# Fitting a minibinder to an acid-edged patch on an AraC/XylS-type domain

A surface that mixes nonpolar side chains with carboxylates and exposed backbone poses a double problem. A partner must cover the nonpolar part closely while compensating any polar groups it takes away from water. Such a site was the subject here, on an AraC/XylS-type helix-turn-helix protein from Alphaproteobacteria.

Target sequence: MNSPTSLLPDIEDLMPDVERAQQYIGAHLDDAMTVGDVAAAAGVAHRTLYKHFHDTRGTSPMRYARDCRFAEVREALLQACPQDTVTTIAVQWGFCHLGRFSVEYRRRYGERPSETLRRGCPA

Starting minibinder, 64 residues: MSAYELARKYRRKLERVFREKSSDQILIIRAIFLIAIKKAKSEEDAKIILKILYEALVEYLEAQ

Predicted starting complex, target first:
Amino acid sequence: MNSPTSLLPDIEDLMPDVERAQQYIGAHLDDAMTVGDVAAAAGVAHRTLYKHFHDTRGTSPMRYARDCRFAEVREALLQACPQDTVTTIAVQWGFCHLGRFSVEYRRRYGERPSETLRRGCPA
Amino acid sequence: MSAYELARKYRRKLERVFREKSSDQILIIRAIFLIAIKKAKSEEDAKIILKILYEALVEYLEAQ
Repeated sequence: MNSPTSLLPDIEDLMPDVERAQQYIGAHLDDAMTVGDVAAAAGVAHRTLYKHFHDTRGTSPMRYARDCRFAEVREALLQACPQDTVTTIAVQWGFCHLGRFSVEYRRRYGERPSETLRRGCPA
Repeated sequence: MSAYELARKYRRKLERVFREKSSDQILIIRAIFLIAIKKAKSEEDAKIILKILYEALVEYLEAQ
């Protein structure tokens, strides 16, 4: 059970270019990135990256990055320090339209970002 | 990350905010300054970052 090789993900999770792309995306979520940057990190052409990402994740690389950004924001809201606000957390992860951010956050998570923050930050 | 690297990163974020011109612009500009200063490793680094971001803001305001 705990041997290194017996717990490997299935073969789709072991595609090296998708793993490299995911690692790059995860390391640059709070900074600008282009599909070209991701493809270069993965070591493949744009078309190959899109195909393999779609085959393994059912989404595009840049959509995956946006999904990851929302997940990071939610985690940060749940673990907020007293000085954190919805605005500072959203801006940290690259959101420049707070109204659009709030609408999409609620669509994804069923509550407003401020409601998540209240649960994470002791009053 | 060096103070100059942080300053460049947050200057790029400011420049995006300047282009977007959303009704939240002032709140977002304030947030960028606060986040950048929080990430500074020292008071000296914070002064460098603040100077560069302030110069970017002044350049933007003078171009309006």

All structures and changes in binding described here were computed from predicted interfaces, and none was measured.

At the start, the binder's first helix presented Lys9, Arg12 and Lys13 to a target loop bearing Asp30 and Asp31. The end of that helix and the following loop ran past target Cys96, His97 and Leu98. The second helix laid Ile28, Ala31 and Ile35 across a patch centred on target Val91, and its Lys38 reached target Asp84. Each variant was made from, and compared with, the best design so far, called the parent.

## The binder's turn and the nonpolar patch

The swap E20F left predicted affinity about unchanged, and the parent was retained. Binder Glu20, late in the first helix, had hydrogen-bonded to target His97. Phenylalanine cannot make that side-chain bond, but its placement was uncertain, so the contacts did not explain the tie.

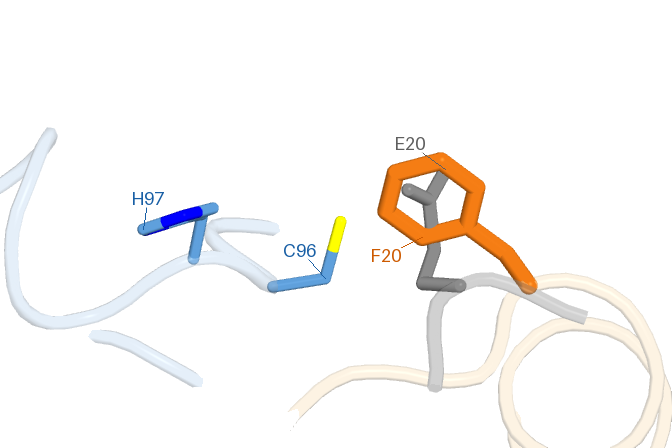
E20F beside target Cys96 and His97, with the old side chain gray, the new one orange and target residues blue. Dashes in these pictures mark polar contacts in a single prediction; the discussion ignores those that don't recur across predictions.

With D24E, the parent was roughly matched in modelled binding and stayed in place. Asp24, in the binder's loop, had rested against target Leu98 and hydrogen-bonded to its backbone. Glutamate keeps the carboxylate on a longer arm and might serve similarly, though no reliable structure confirmed this.

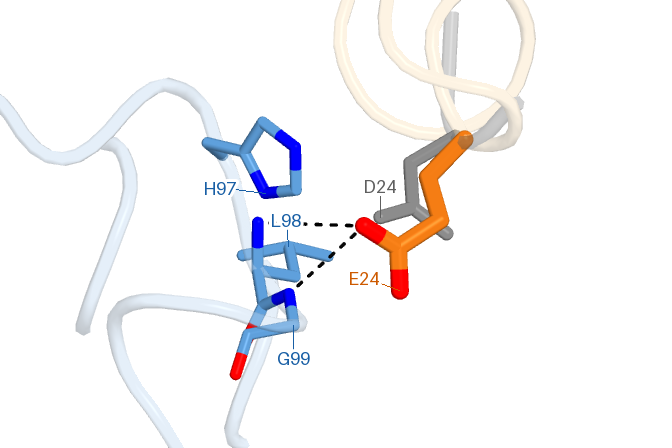
D24E near target His97, Leu98 and Gly99.

When it came to I28V, predicted binding improved, and the variant became the parent. Valine in the second helix packed against target Val91, Cys96 and Leu98, just as isoleucine had. The unchanged partners left the gain unexplained, although a branched side chain shorter by one carbon may have fitted more comfortably.

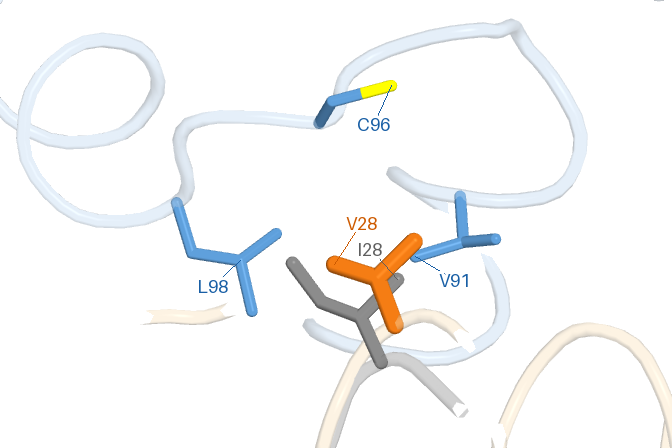
I28V among target Val91, Cys96 and Leu98.

## The target's acidic loop and the neighbouring surface

Together, K9F and D24N lowered predicted affinity sharply. Binder Lys9 had lain against target Asp30 in a salt bridge, while binder Asp24 had bonded to the backbone of target Leu98. The new complex could not be modelled with confidence. Both swaps removed a charge, and their shares of the loss could not be separated.

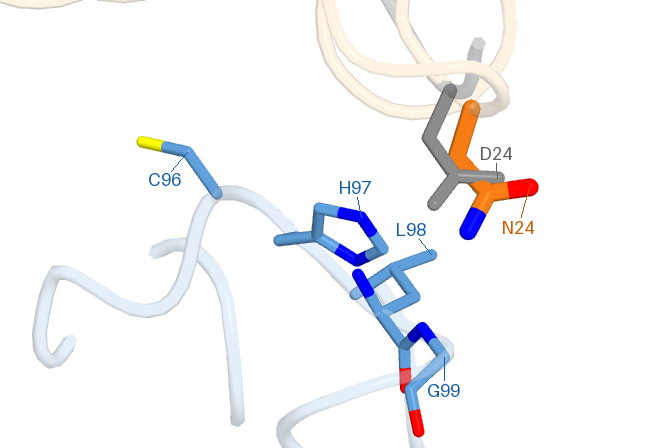
D24N near target Cys96, His97, Leu98 and Gly99.

Against R12N with L27F, the parent remained the better predicted binder. Its Arg12 had formed a salt bridge with target Asp31, and its Leu27, on the second helix, had only grazed target Thr87 and Leu98. Neither replacement was reliably located. Lost charge, added bulk or both could have been responsible.

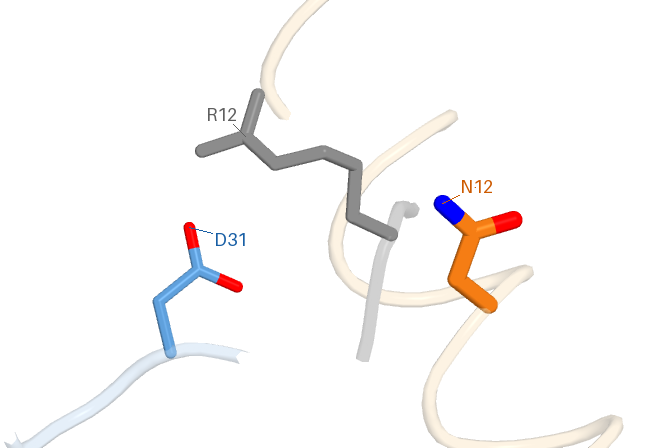
R12N beside target Asp31.

For K9M, computed binding weakened. Methionine resembles lysine in length and flexibility but lacks the ammonium group that had paired with target Asp30. Although the variant's geometry was unresolved, the result suggested that a long nonpolar chain could not stand in for the charge.

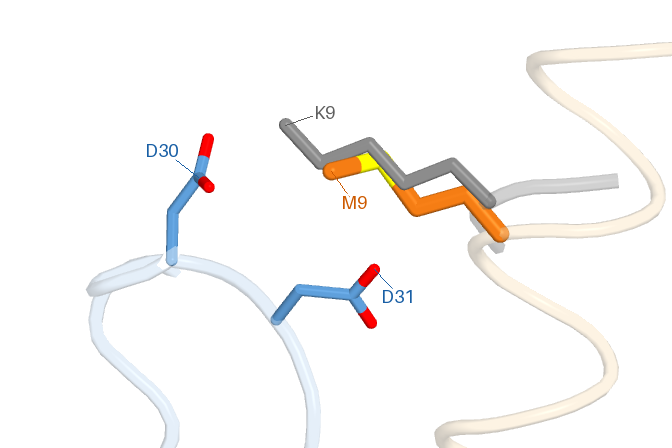
K9M beside target Asp30 and Asp31.

The swap A31N reduced predicted affinity. Ala31, in the middle of the binder's second helix, had set its methyl group against target Val91. No dependable arrangement emerged for asparagine, but a larger, polar amide plausibly suited this close nonpolar contact poorly.

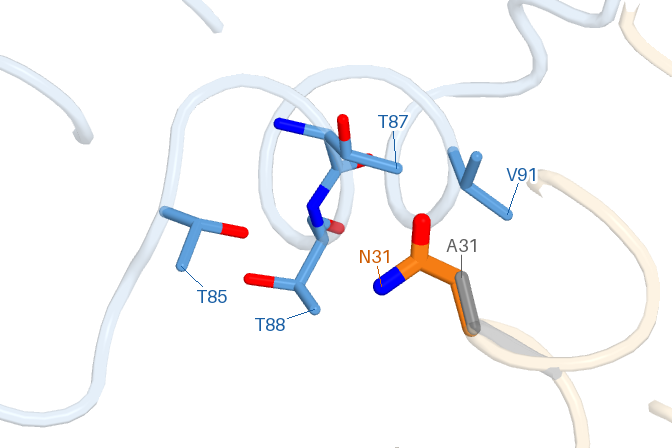
A31N laid onto the parent's pose, with target Thr85, Thr87, Thr88 and Val91.

With R12E, the parent kept its lead in modelled binding. Binder Arg12 had been paired with target Asp31, and glutamate would bring a like charge toward that carboxylate. Its actual position was uncertain, so the lost attraction and possible repulsion remained inferences.

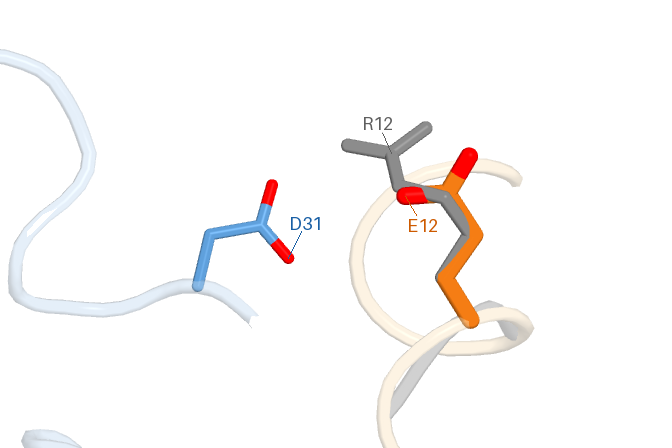
R12E laid onto the parent's pose, with target Asp31.

## The rim at target Cys96 and His97

In the case of R16H, predicted binding became much stronger, and the swap joined I28V in the parent. Arg16 on the first helix had packed against target Cys96, whereas histidine only brushed target Ala32 and Cys96. Such light contact did not account for so large a gain. One possibility was that a long, charged arginine had been costly to confine there.

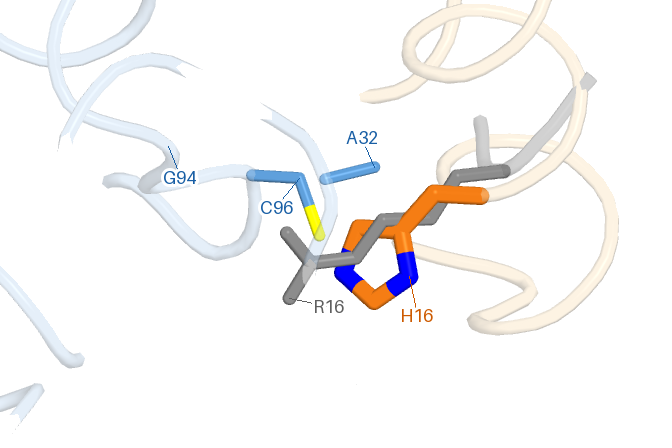
R16H near target Ala32, Gly94 and Cys96.

Introducing S23P lowered computed affinity. Ser23 in the binder's loop had made no persistent contact with the target, while proline settled against target His97. Proline also restricts the backbone and removes its amide hydrogen, which may have cost the loop more than the new contact returned.

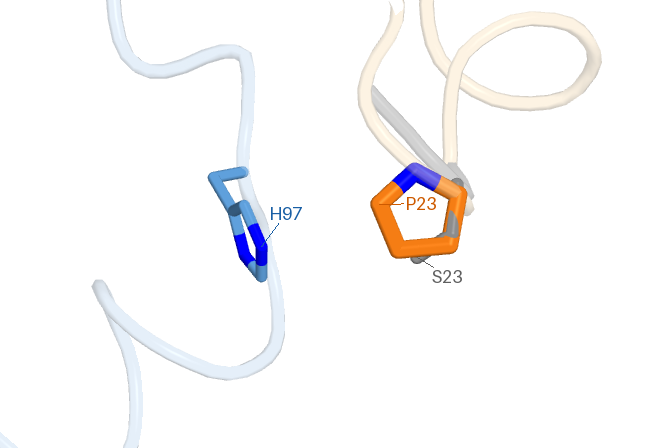
S23P beside target His97.

## The contact faces of the two helices

Set against K9R with A31M, the parent was by far the better predicted binder. Its Lys9 now formed salt bridges with target Asp30 and Asp31, whereas arginine engaged only Asp31. Its Ala31 touched target Thr88 and Val91, whereas methionine met Thr87 and Val91. Binder Glu20 also gained packing against target His97, and binder Leu27 against target Thr87. The larger side chains may have shifted the fit, but neither could be blamed alone.

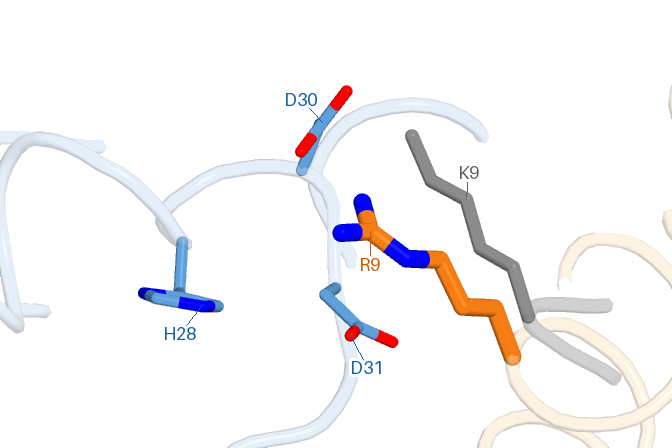
K9R near target His28, Asp30 and Asp31.

As for S22T with I35Y, modelled binding fell steeply. Ser22 in the binder's loop had hydrogen-bonded to the backbone of target Cys96 and leaned on His97. Binder Ile35 had covered target Thr88, Val91 and Gln92. The variant yielded no trustworthy complex, and added bulk at either position could have disturbed the fit.

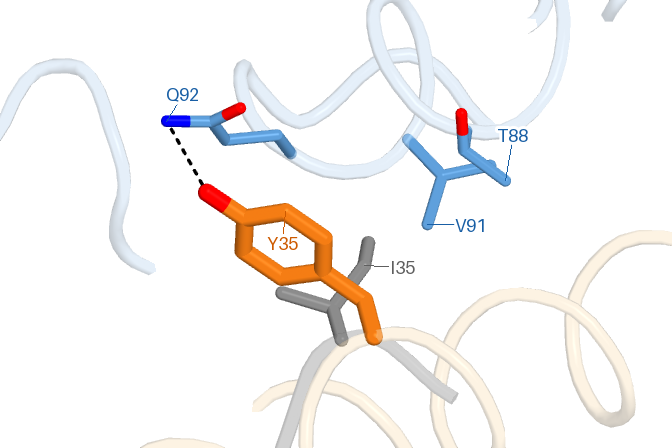
I35Y beside target Thr88, Val91 and Gln92.

The pair V17A and I35L decreased predicted affinity. Binder position 17, on the first helix, still only skimmed target Cys96, and leucine kept isoleucine's contacts with target Thr88, Val91 and Gln92. Elsewhere, however, hydrogen bonds vanished between binder Glu20 and target His97, and between binder Ser22 and the backbone of target Cys96. One or both of these mild swaps had apparently unsettled the polar contacts around the turn.

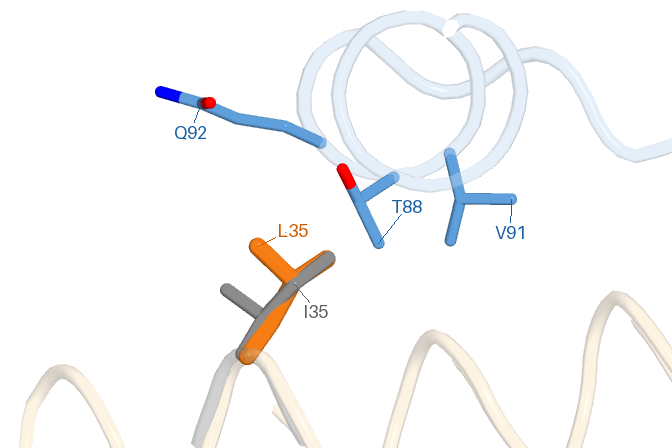
I35L beside target Thr88, Val91 and Gln92.

With K9Q, the parent stayed far ahead in computed binding. Glutamine hydrogen-bonded to the backbone of target Asp30 and lay against Asp31, and binder Glu20 gained packing against target His97. Lysine's salt bridges to the aspartates were gone, however. As with methionine, the likeliest reading was that a neutral side chain could not replace the charge.

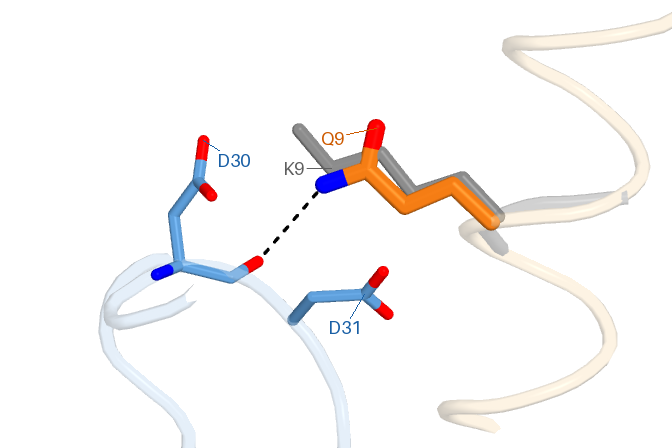
K9Q beside target Asp30 and Asp31.

When I35Y was made alone, predicted binding became much weaker. Tyrosine could not be placed reliably where isoleucine had met target Thr88, Val91 and Gln92, perhaps because its ring was too large. This swap was thus sufficient for a heavy loss without S22T, whose own effect remained unknown.

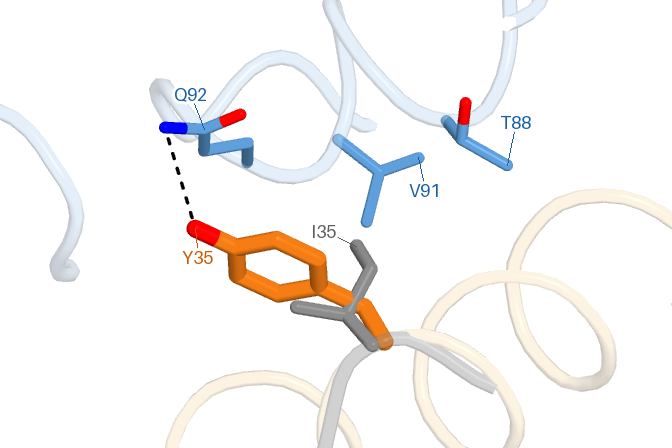
I35Y with target Thr88, Val91 and Gln92.

The swap V28F cut modelled affinity severely. Binder Val28 had nestled among target Val91, Cys96 and Leu98, and phenylalanine found no well-defined seat. Since valine had also outdone isoleucine, the series pointed to a tight space where size mattered more than extra nonpolar surface.

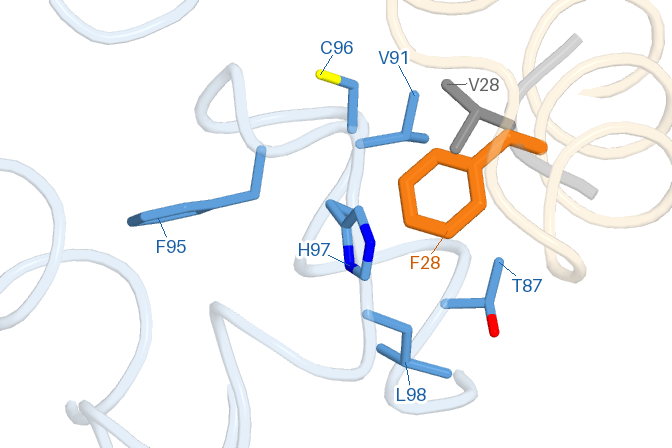
V28F among target residues including Val91, Phe95, Cys96 and Leu98.

With L34E and K38R, the parent was outperformed in predicted binding, and both second-helix swaps were kept. Binder Lys38 had by then made only glancing contact with target Gln83 and Asp84, whereas arginine formed a salt bridge with Asp84. Binder Leu34 had lacked a steady partner, and glutamate just reached target Thr88. Arginine's broad guanidinium group pairs well with carboxylates and offered a plausible explanation, but neither swap was tested alone.

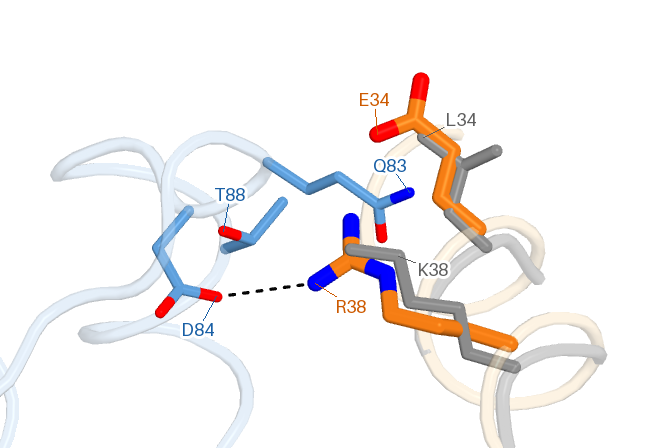
K38R and L34E near target Gln83, Asp84 and Thr88.

## The assembled interface

The best design carried R16H, I28V, L34E and K38R. It was predicted to bind far better than the starting design, and its interface was modelled with confidence.

Final sequence: MSAYELARKYRRKLEHVFREKSSDQILVIRAIFEIAIRKAKSEEDAKIILKILYEALVEYLEAQ

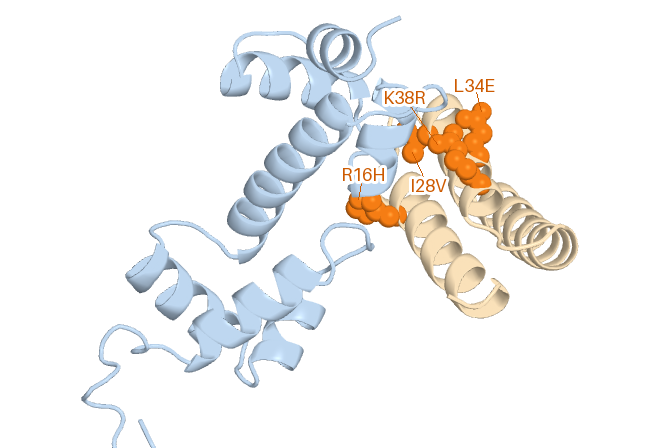
The final complex, with the target pale blue, the binder pale orange and side chains that differ from the start as orange spheres.

The predictions favored compact nonpolar side chains at the centre, where binder Val28, Ala31 and Ile35 surrounded target Val91, with binder Leu27 against target Leu98. At the acidic edges they favored positive charge: binder Lys9 facing target Asp30 and Asp31, binder Arg12 facing target Asp31, and binder Arg38, introduced with Glu34, facing target Asp84. At binder position 16, however, histidine was strongly preferred to arginine.

Hydrogen bonds completed the modelled fit. Binder Lys13, Ser22 and Asp24 engaged the target's backbone, and binder Glu20 engaged target His97, although positions 20 and 24 each tolerated a replacement.

The binder swaps to avoid, by these predictions, were aromatic rings at positions 28 and 35, asparagine at 31, proline at 23, neutral residues at 9 and a reversed charge at 12. Added contacts did not by themselves raise predicted affinity, which was highest when modest side chains covered the patch and complementary charges flanked it.